The target is a lysozyme inhibitor LprI-like N-terminal domain-containing protein from Martelella: MKAFGLSLAAALMLAGSTFAQDEQVKYSDAPTADCLAAADTADAMRVCIGLATAQCVDASDYGSTTVGMMECTAKEADFWDAKLNATYKELMARAEKFDKMNADDPRIVEKIADSLRDMQRAWIPYRDATCTFQYALGMGGTIASTLSSNCQLEMTAEQYIYLATAWQEN

The starting design is an 86-residue minibinder: GLSPDEQAFFEAMVEFARENMGDEVAEILEEALAKEPSPKNLSKVFFLFNMLAFRHGKPPAALDYVRRFFREGNHSQDLYDRLFYG

A model of the two together, with the target as the first chain:
Amino acid sequence: MKAFGLSLAAALMLAGSTFAQDEQVKYSDAPTADCLAAADTADAMRVCIGLATAQCVDASDYGSTTVGMMECTAKEADFWDAKLNATYKELMARAEKFDKMNADDPRIVEKIADSLRDMQRAWIPYRDATCTFQYALGMGGTIASTLSSNCQLEMTAEQYIYLATAWQEN
Amino acid sequence: GLSPDEQAFFEAMVEFARENMGDEVAEILEEALAKEPSPKNLSKVFFLFNMLAFRHGKPPAALDYVRRFFREGNHSQDLYDRLFYG
């Protein structure tokens, strides 16, 4: 009874789930990730922005629709967001180490960790506001989501590149 | 194939890119359309145009240019609707 009672409701849910999955992009980080692995300057890293998106857009008929292009862009933005968060965490650990080493130096008036934290906390709402402005430029069209999604990708990637290259240890 | 309006729109994007974002960006757009000159591929080229415009600090100007293209020409409302509302 219980195994047979799972039958109709579960089957309908599975059928519905299968139907809903027809509209999915074919996304891979690889074009952007491989580009970044070979990049050794900020300018070389900027060339990598949008490569995964471009492959994703071309990988299926759905990917080249307006909604699909937006989804491809969002998936690459998630890749850069993960890179940004990992790099921020590494830089914060380094900043805390240096602040501790320098705790007794009276010439140091600003802690590196506090400054890094304040910058990133200011950057997040600035990015969101900038991308809201891009959305507003769409004036109610579906292009508004595309403009905003692209803004999120570009600004997140650029912030990662800044954090990855702003403070190099020799 | 592209309609005359679609071809004119593509040429307008390339012209803006060349004037404001450099020859390399214009060539990227030209290569992207040449793969398959179709309305679907034109939408992909328009997406790419907006992405590159943002990267070059031109997103208000690029969007304004495209809106003026449609406003000042005798161009298909269907094309405009697909690009901005589709």

The site is largely helical. The target offers nonpolar side chains (Leu137, Ile143, Leu147), acidic ones (Asp58, Asp61, Glu154), and backbone groups around its Met139–Gly141 loop. The binder meets them mainly with helices 3, 4 and 5. All structures and outcomes here come from comparing computed models, not from measurement.

## Mutant 1: Leu63→Phe and Arg67→Ala

With Leu63→Phe and Arg67→Ala in helix 4, predicted engagement of the target wanes sharply. Phe63 keeps the contact with target Leu137 and adds Leu147. Alanine, however, gives up arginine's hydrogen bonds to the target backbone at Leu137 and Gly138 and its packing against Met139. Binder Gly86 also loses its hydrogen bond to target Thr142. These losses are a plausible cause, although the two substitutions cannot be separated.

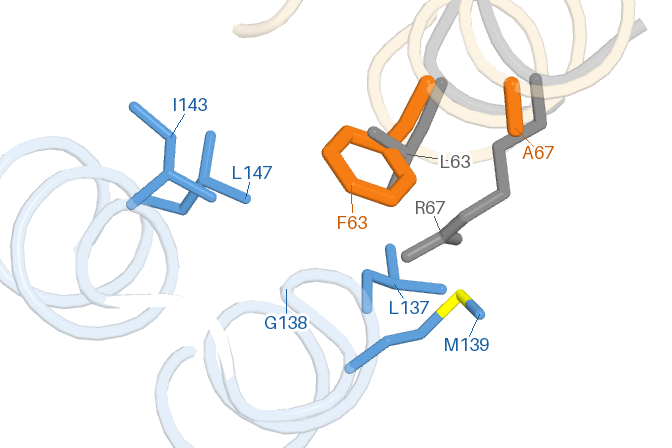
Leu63→Phe and Arg67→Ala near target Leu137, Gly138, Met139 and Leu147, with old side chains gray, new ones orange and target residues blue. Only one of the repeated predictions is pictured each time, with dashes for its possible hydrogen bonds; some don't hold up in repeat predictions, and the text doesn't count them.

## Mutant 2: Phe54→Ile

Carrying Phe54→Ile, the modelled complex appears far less stable than the starting one. From helix 3, the phenylalanine ring lies against target Gln134, Cys151, Glu154 and Met155. Isoleucine touches only Asn150 and Glu154, suggesting that a short, branched side chain cannot cover this surface.

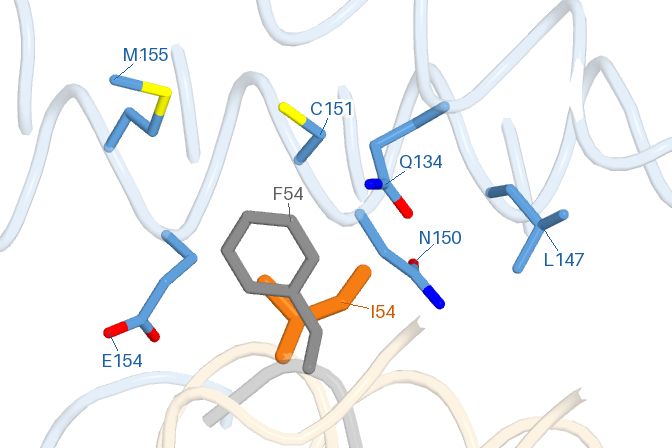
Phe54→Ile among target Gln134, Asn150, Cys151, Glu154 and Met155.

## Mutant 3: Arg67→Asp

For Arg67→Asp, predicted affinity is much lower than at the start. Aspartate makes no lasting target contact, and the bond from binder Gly86 to target Thr142 disappears again. Backbone carbonyls need a hydrogen-bond donor, so the likely loss is arginine's ability to donate at long reach.

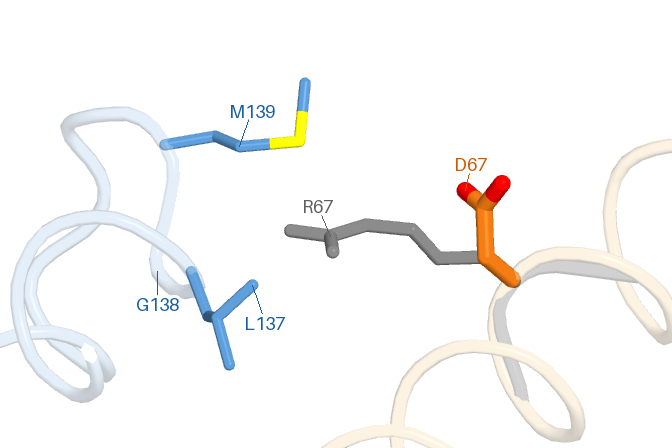
Arg67→Asp beside target Leu137, Gly138 and Met139.

## Mutant 4: Lys35→Arg and Leu63→Trp

Introduced together, Lys35→Arg and Leu63→Trp severely compromise computed affinity. Position 35, in helix 2, loses a marginal contact with target Asp58. Trp63 retains target Leu137 and adds Ile143 and Leu147. The bulky ring may fit poorly, but the contacts alone do not explain the drop.

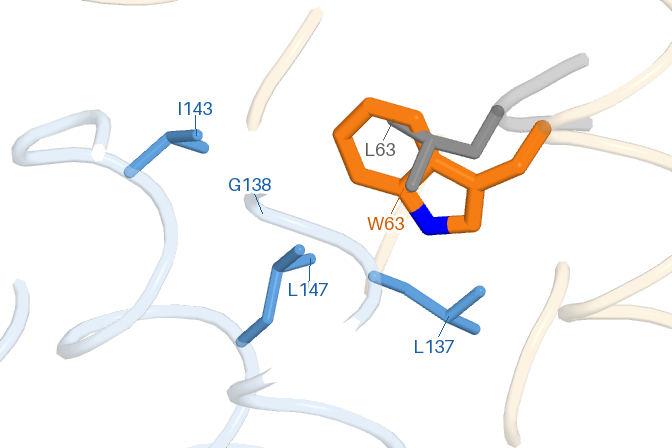
Leu63→Trp with target Leu137, Gly138, Ile143 and Leu147.

## Mutant 5: Asn50→Trp

In a word, the prediction for Asn50→Trp is worse. This helix 3 asparagine rests against target Leu147. Tryptophan also reaches Ile143 and Thr146, while binder Phe47 loses contact with target Thr53. A large side chain may thus gain contacts at the expense of its neighbor's fit.

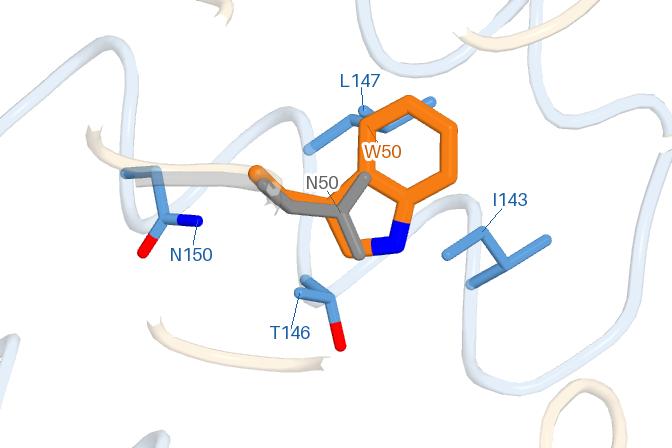
Asn50→Trp near target Ile143, Thr146, Leu147 and Asn150.

## Mutant 6: Lys40→Gln and Arg67→Ile

With Lys40→Gln and Arg67→Ile, expected affinity sinks below that of the starting design. In helix 3, neutral Gln40 keeps a hydrogen bond to target Ser64 but loses the salt bridge to Asp61. Ile67 only grazes target Met139, and its side chain cannot donate hydrogen bonds. Either loss could contribute.

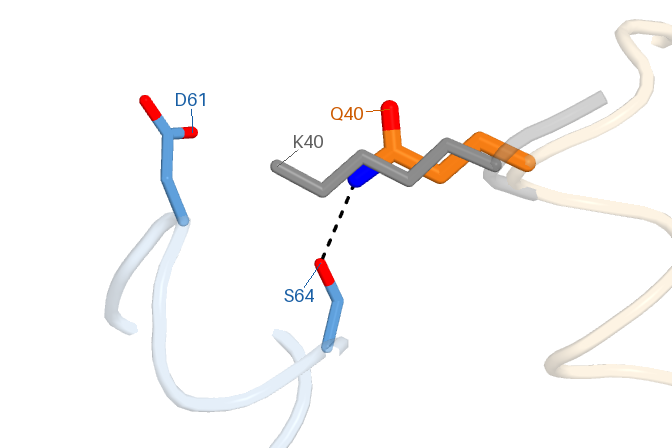
Lys40→Gln beside target Asp61 and Ser64.

## Mutant 7: Phe84→His

With Phe84→His in helix 5, predicted engagement falls steeply. Phe84 forms backbone-to-backbone hydrogen bonds with target Thr142 and Ile143 and sets its ring against Ile143. The mutant cannot be placed reliably on the target, so its contacts are unknown. A more polar ring may suit that nonpolar neighbor poorly.

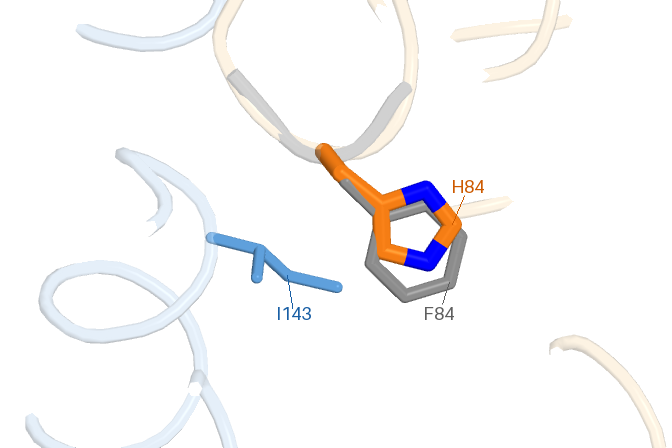
Phe84→His near target Ile143, with the mutant laid onto the earlier design's pose.

## Mutant 8: Phe9→Leu and Asp78→Glu

Carrying Phe9→Leu and Asp78→Glu, the modelled complex appears more stable than the starting one. These positions, in helices 1 and 5, make no persistent target contact before or after, so the contacts do not explain the gain. Both substitutions are carried forward in the best design so far.

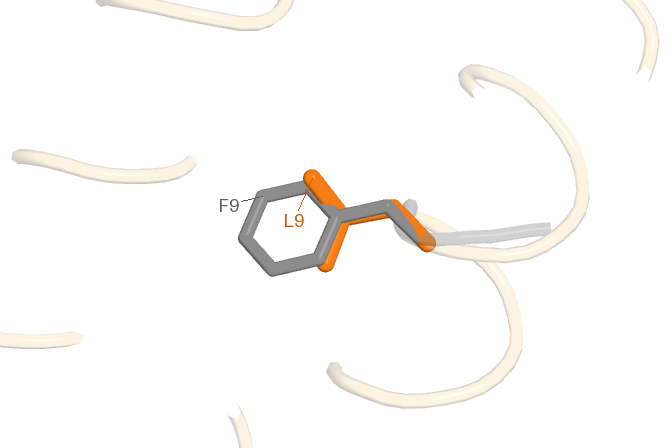
Phe9→Leu, with no target residue close enough to draw.

## Mutant 9: Glu11→Asp

For Glu11→Asp, predicted affinity is similar to that of the best design so far. The substitution shortens a helix 1 side chain while preserving its charge, and neither version holds a contact with the target. Glu11 stays.

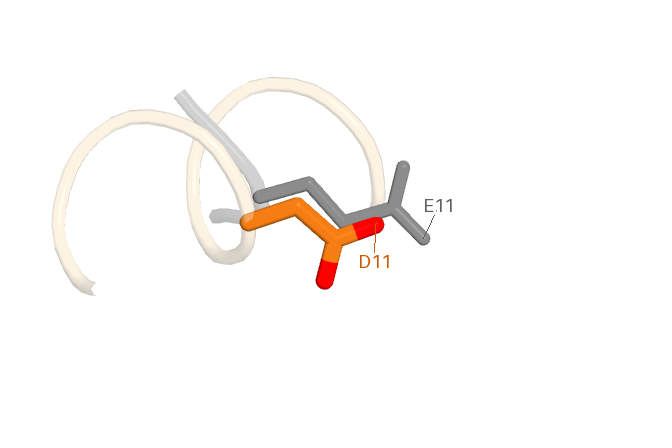
Glu11→Asp, with no target residue within drawing range.

## Mutant 10: Phe54→Met

Introduced into the binder, Phe54→Met greatly compromises computed affinity. Methionine keeps target Cys151 and Glu154 but loses Gln134 and Met155. Since neither a branched nor a flexible nonpolar chain replaces phenylalanine, the broad, flat shape of the ring probably matters.

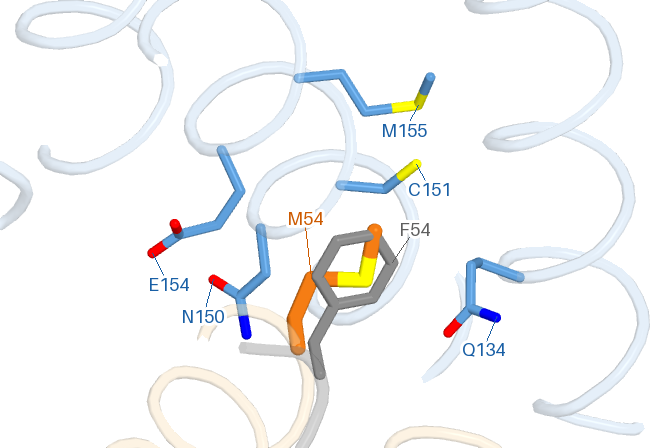
Phe54→Met among target Gln134, Cys151, Glu154 and Met155.

## Mutant 11: Arg55→Ser and Leu63→Ile

Summed up briefly, Arg55→Ser with Leu63→Ile is predicted to be far worse. Arg55, in helix 3, forms a salt bridge with target Glu154 and a hydrogen bond to the Ile49 backbone. Serine loses both, although it touches Ile49 and has a backbone hydrogen bond with Glu154. Position 63 shifts from target Leu137 to Ile143, and packing changes elsewhere too, so the cause may be shared.

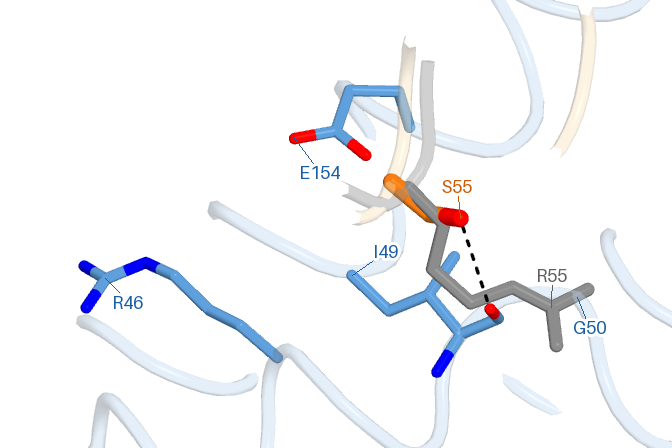
Arg55→Ser near target Arg46, Ile49, Gly50 and Glu154, with the old binder laid onto the new pose.

## Mutant 12: Pro60→Ala

The Pro60→Ala mutant's expected affinity rises above that of the best design so far. Proline rests against target Leu137, whereas alanine merely brushes it, so added contact is not the explanation. Removing proline's backbone constraint may let helix 4 settle more favorably. Ala60 is kept.

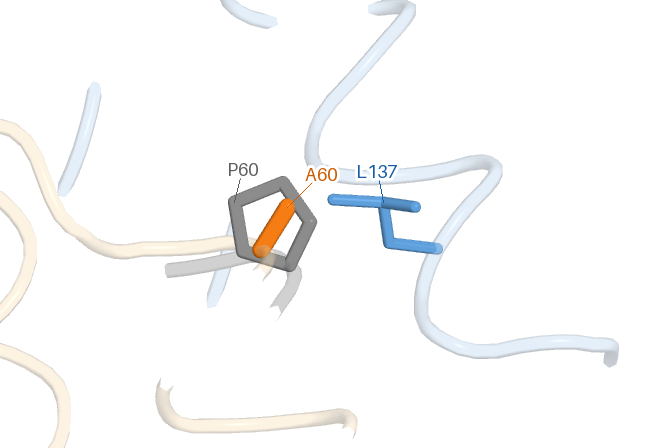
Pro60→Ala beside target Leu137.

## Mutant 13: Ser43→Asp and Pro59→Gln

With Ser43→Asp and Pro59→Gln, predicted engagement intensifies. Position 43, in helix 3, only skims target Met69 in either form. In helix 4, Gln59 retains target Gln134 and adds Leu147, while binder Ala60 and Leu63 gain packing against target Leu137 and Leu147, respectively. Helix 4 seems better seated, although neither substitution can be credited alone. Both are carried forward.

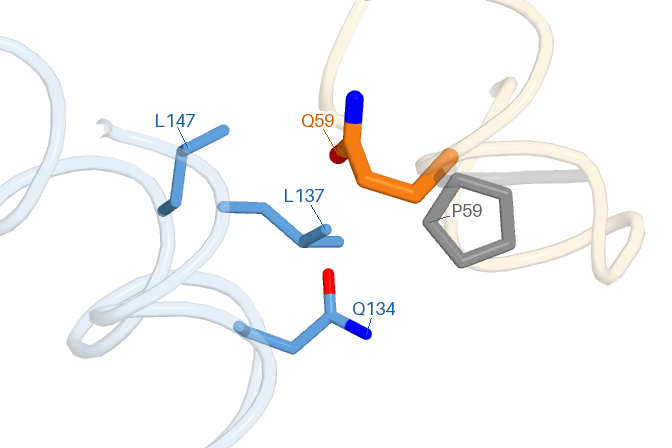
Pro59→Gln with target Gln134, Leu137 and Leu147.

## Mutant 14: Phe84→Leu

Carrying Phe84→Leu, the modelled complex appears less stable than the best design so far. Leucine preserves the backbone pairing with target Thr142 and Ile143 and still touches Ile143, but a further hydrogen bond to Thr142 goes. Despite new contacts at binder Lys40 and Tyr85, binder Phe47, Ala60 and Leu63 each lose some packing. The phenyl ring may help position the wider interface.

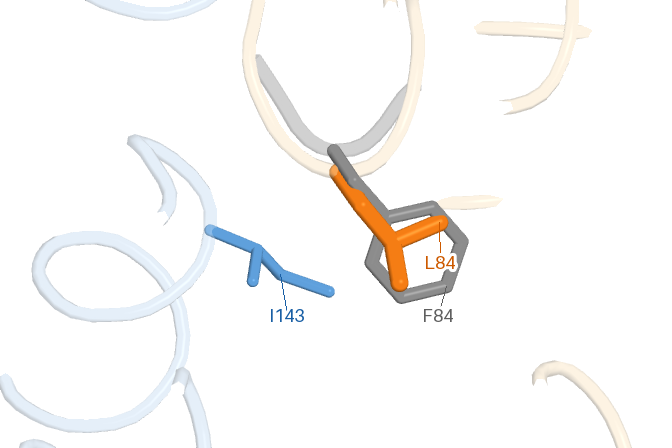
Phe84→Leu beside target Ile143.

## Mutant 15: Arg55→Leu

For Arg55→Leu, predicted affinity is far lower than for the best design so far. No trustworthy bound arrangement emerges. Leucine's side chain can supply neither the salt bridge to target Glu154 nor the hydrogen bond to Ile49, which suggests that these polar links matter, consistent with the serine mutant.

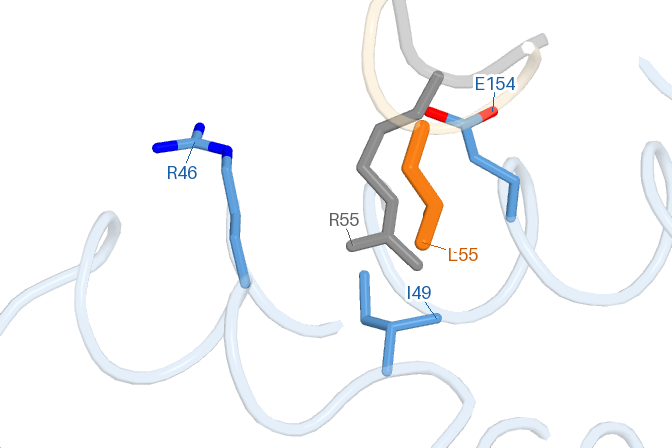
Arg55→Leu with target Arg46, Ile49 and Glu154.

## Mutant 16: Asp43→Ala and Gln59→Glu

Introduced together, Asp43→Ala and Gln59→Glu strongly compromise computed affinity. Position 43 still only grazes target Met69. Glu59 loses target Leu147 and scarcely reaches Gln134, and the packing recently gained by binder Ala60 and Leu63 disappears. A negative charge may be unwelcome beside this nonpolar patch, though the change at 43 could contribute.

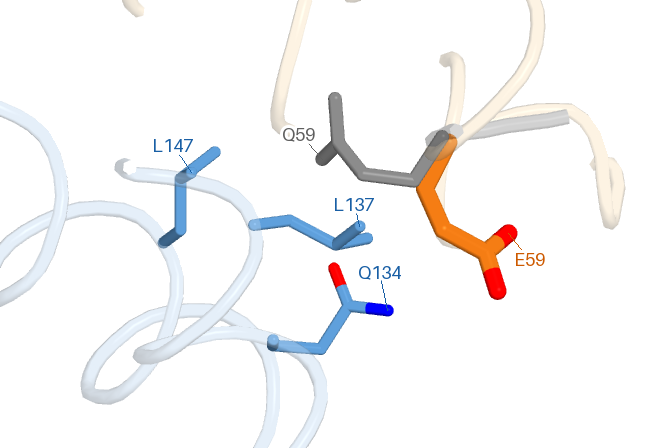
Gln59→Glu near target Gln134, Leu137 and Leu147.

## What this target wants

The best design overall carries Phe9→Leu, Ser43→Asp, Pro59→Gln, Pro60→Ala and Asp78→Glu, and is predicted to bind far better than the start.

Its sequence is: GLSPDEQALFEAMVEFARENMGDEVAEILEEALAKEPSPKNLDKVFFLFNMLAFRHGKQAAALDYVRRFFREGNHSQELYDRLFYG

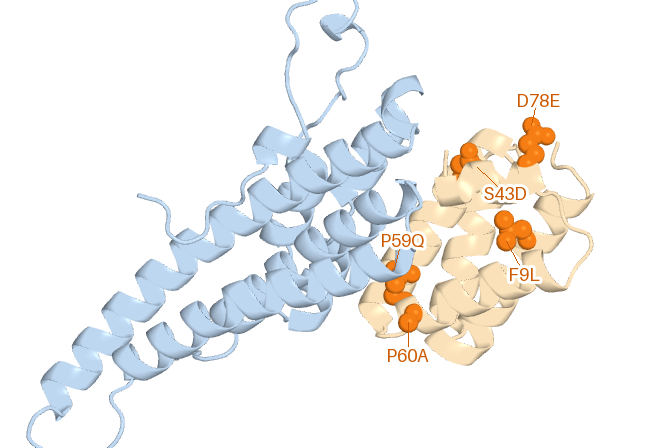
The final complex, with the target pale blue, the binder pale orange and side chains that differ from the start as orange spheres.

The predictions favor phenylalanine at binder positions 54 and 84, the first spanning target Gln134, Cys151, Glu154 and Met155, the second lying against Ile143 beside the paired backbones. They also favor arginine at 55, for target Glu154 and the Ile49 backbone, and at 67, for the Leu137 backbone. Binder Lys40 and Lys44 meet target aspartates, while binder Phe46 and Phe47 add nonpolar packing, although none of these is tested alone.

In helix 4, the favored combination is neutral Gln59, small Ala60 and medium-sized Leu63 against target Gln134, Leu137 and Leu147. The predictions argue against replacing Phe54, Phe84, Arg55 or Arg67, and against tryptophan at 50 or proline at 60. Less certainly, because the evidence comes from paired substitutions, they disfavor aromatic bulk at 63 and negative charge at 59.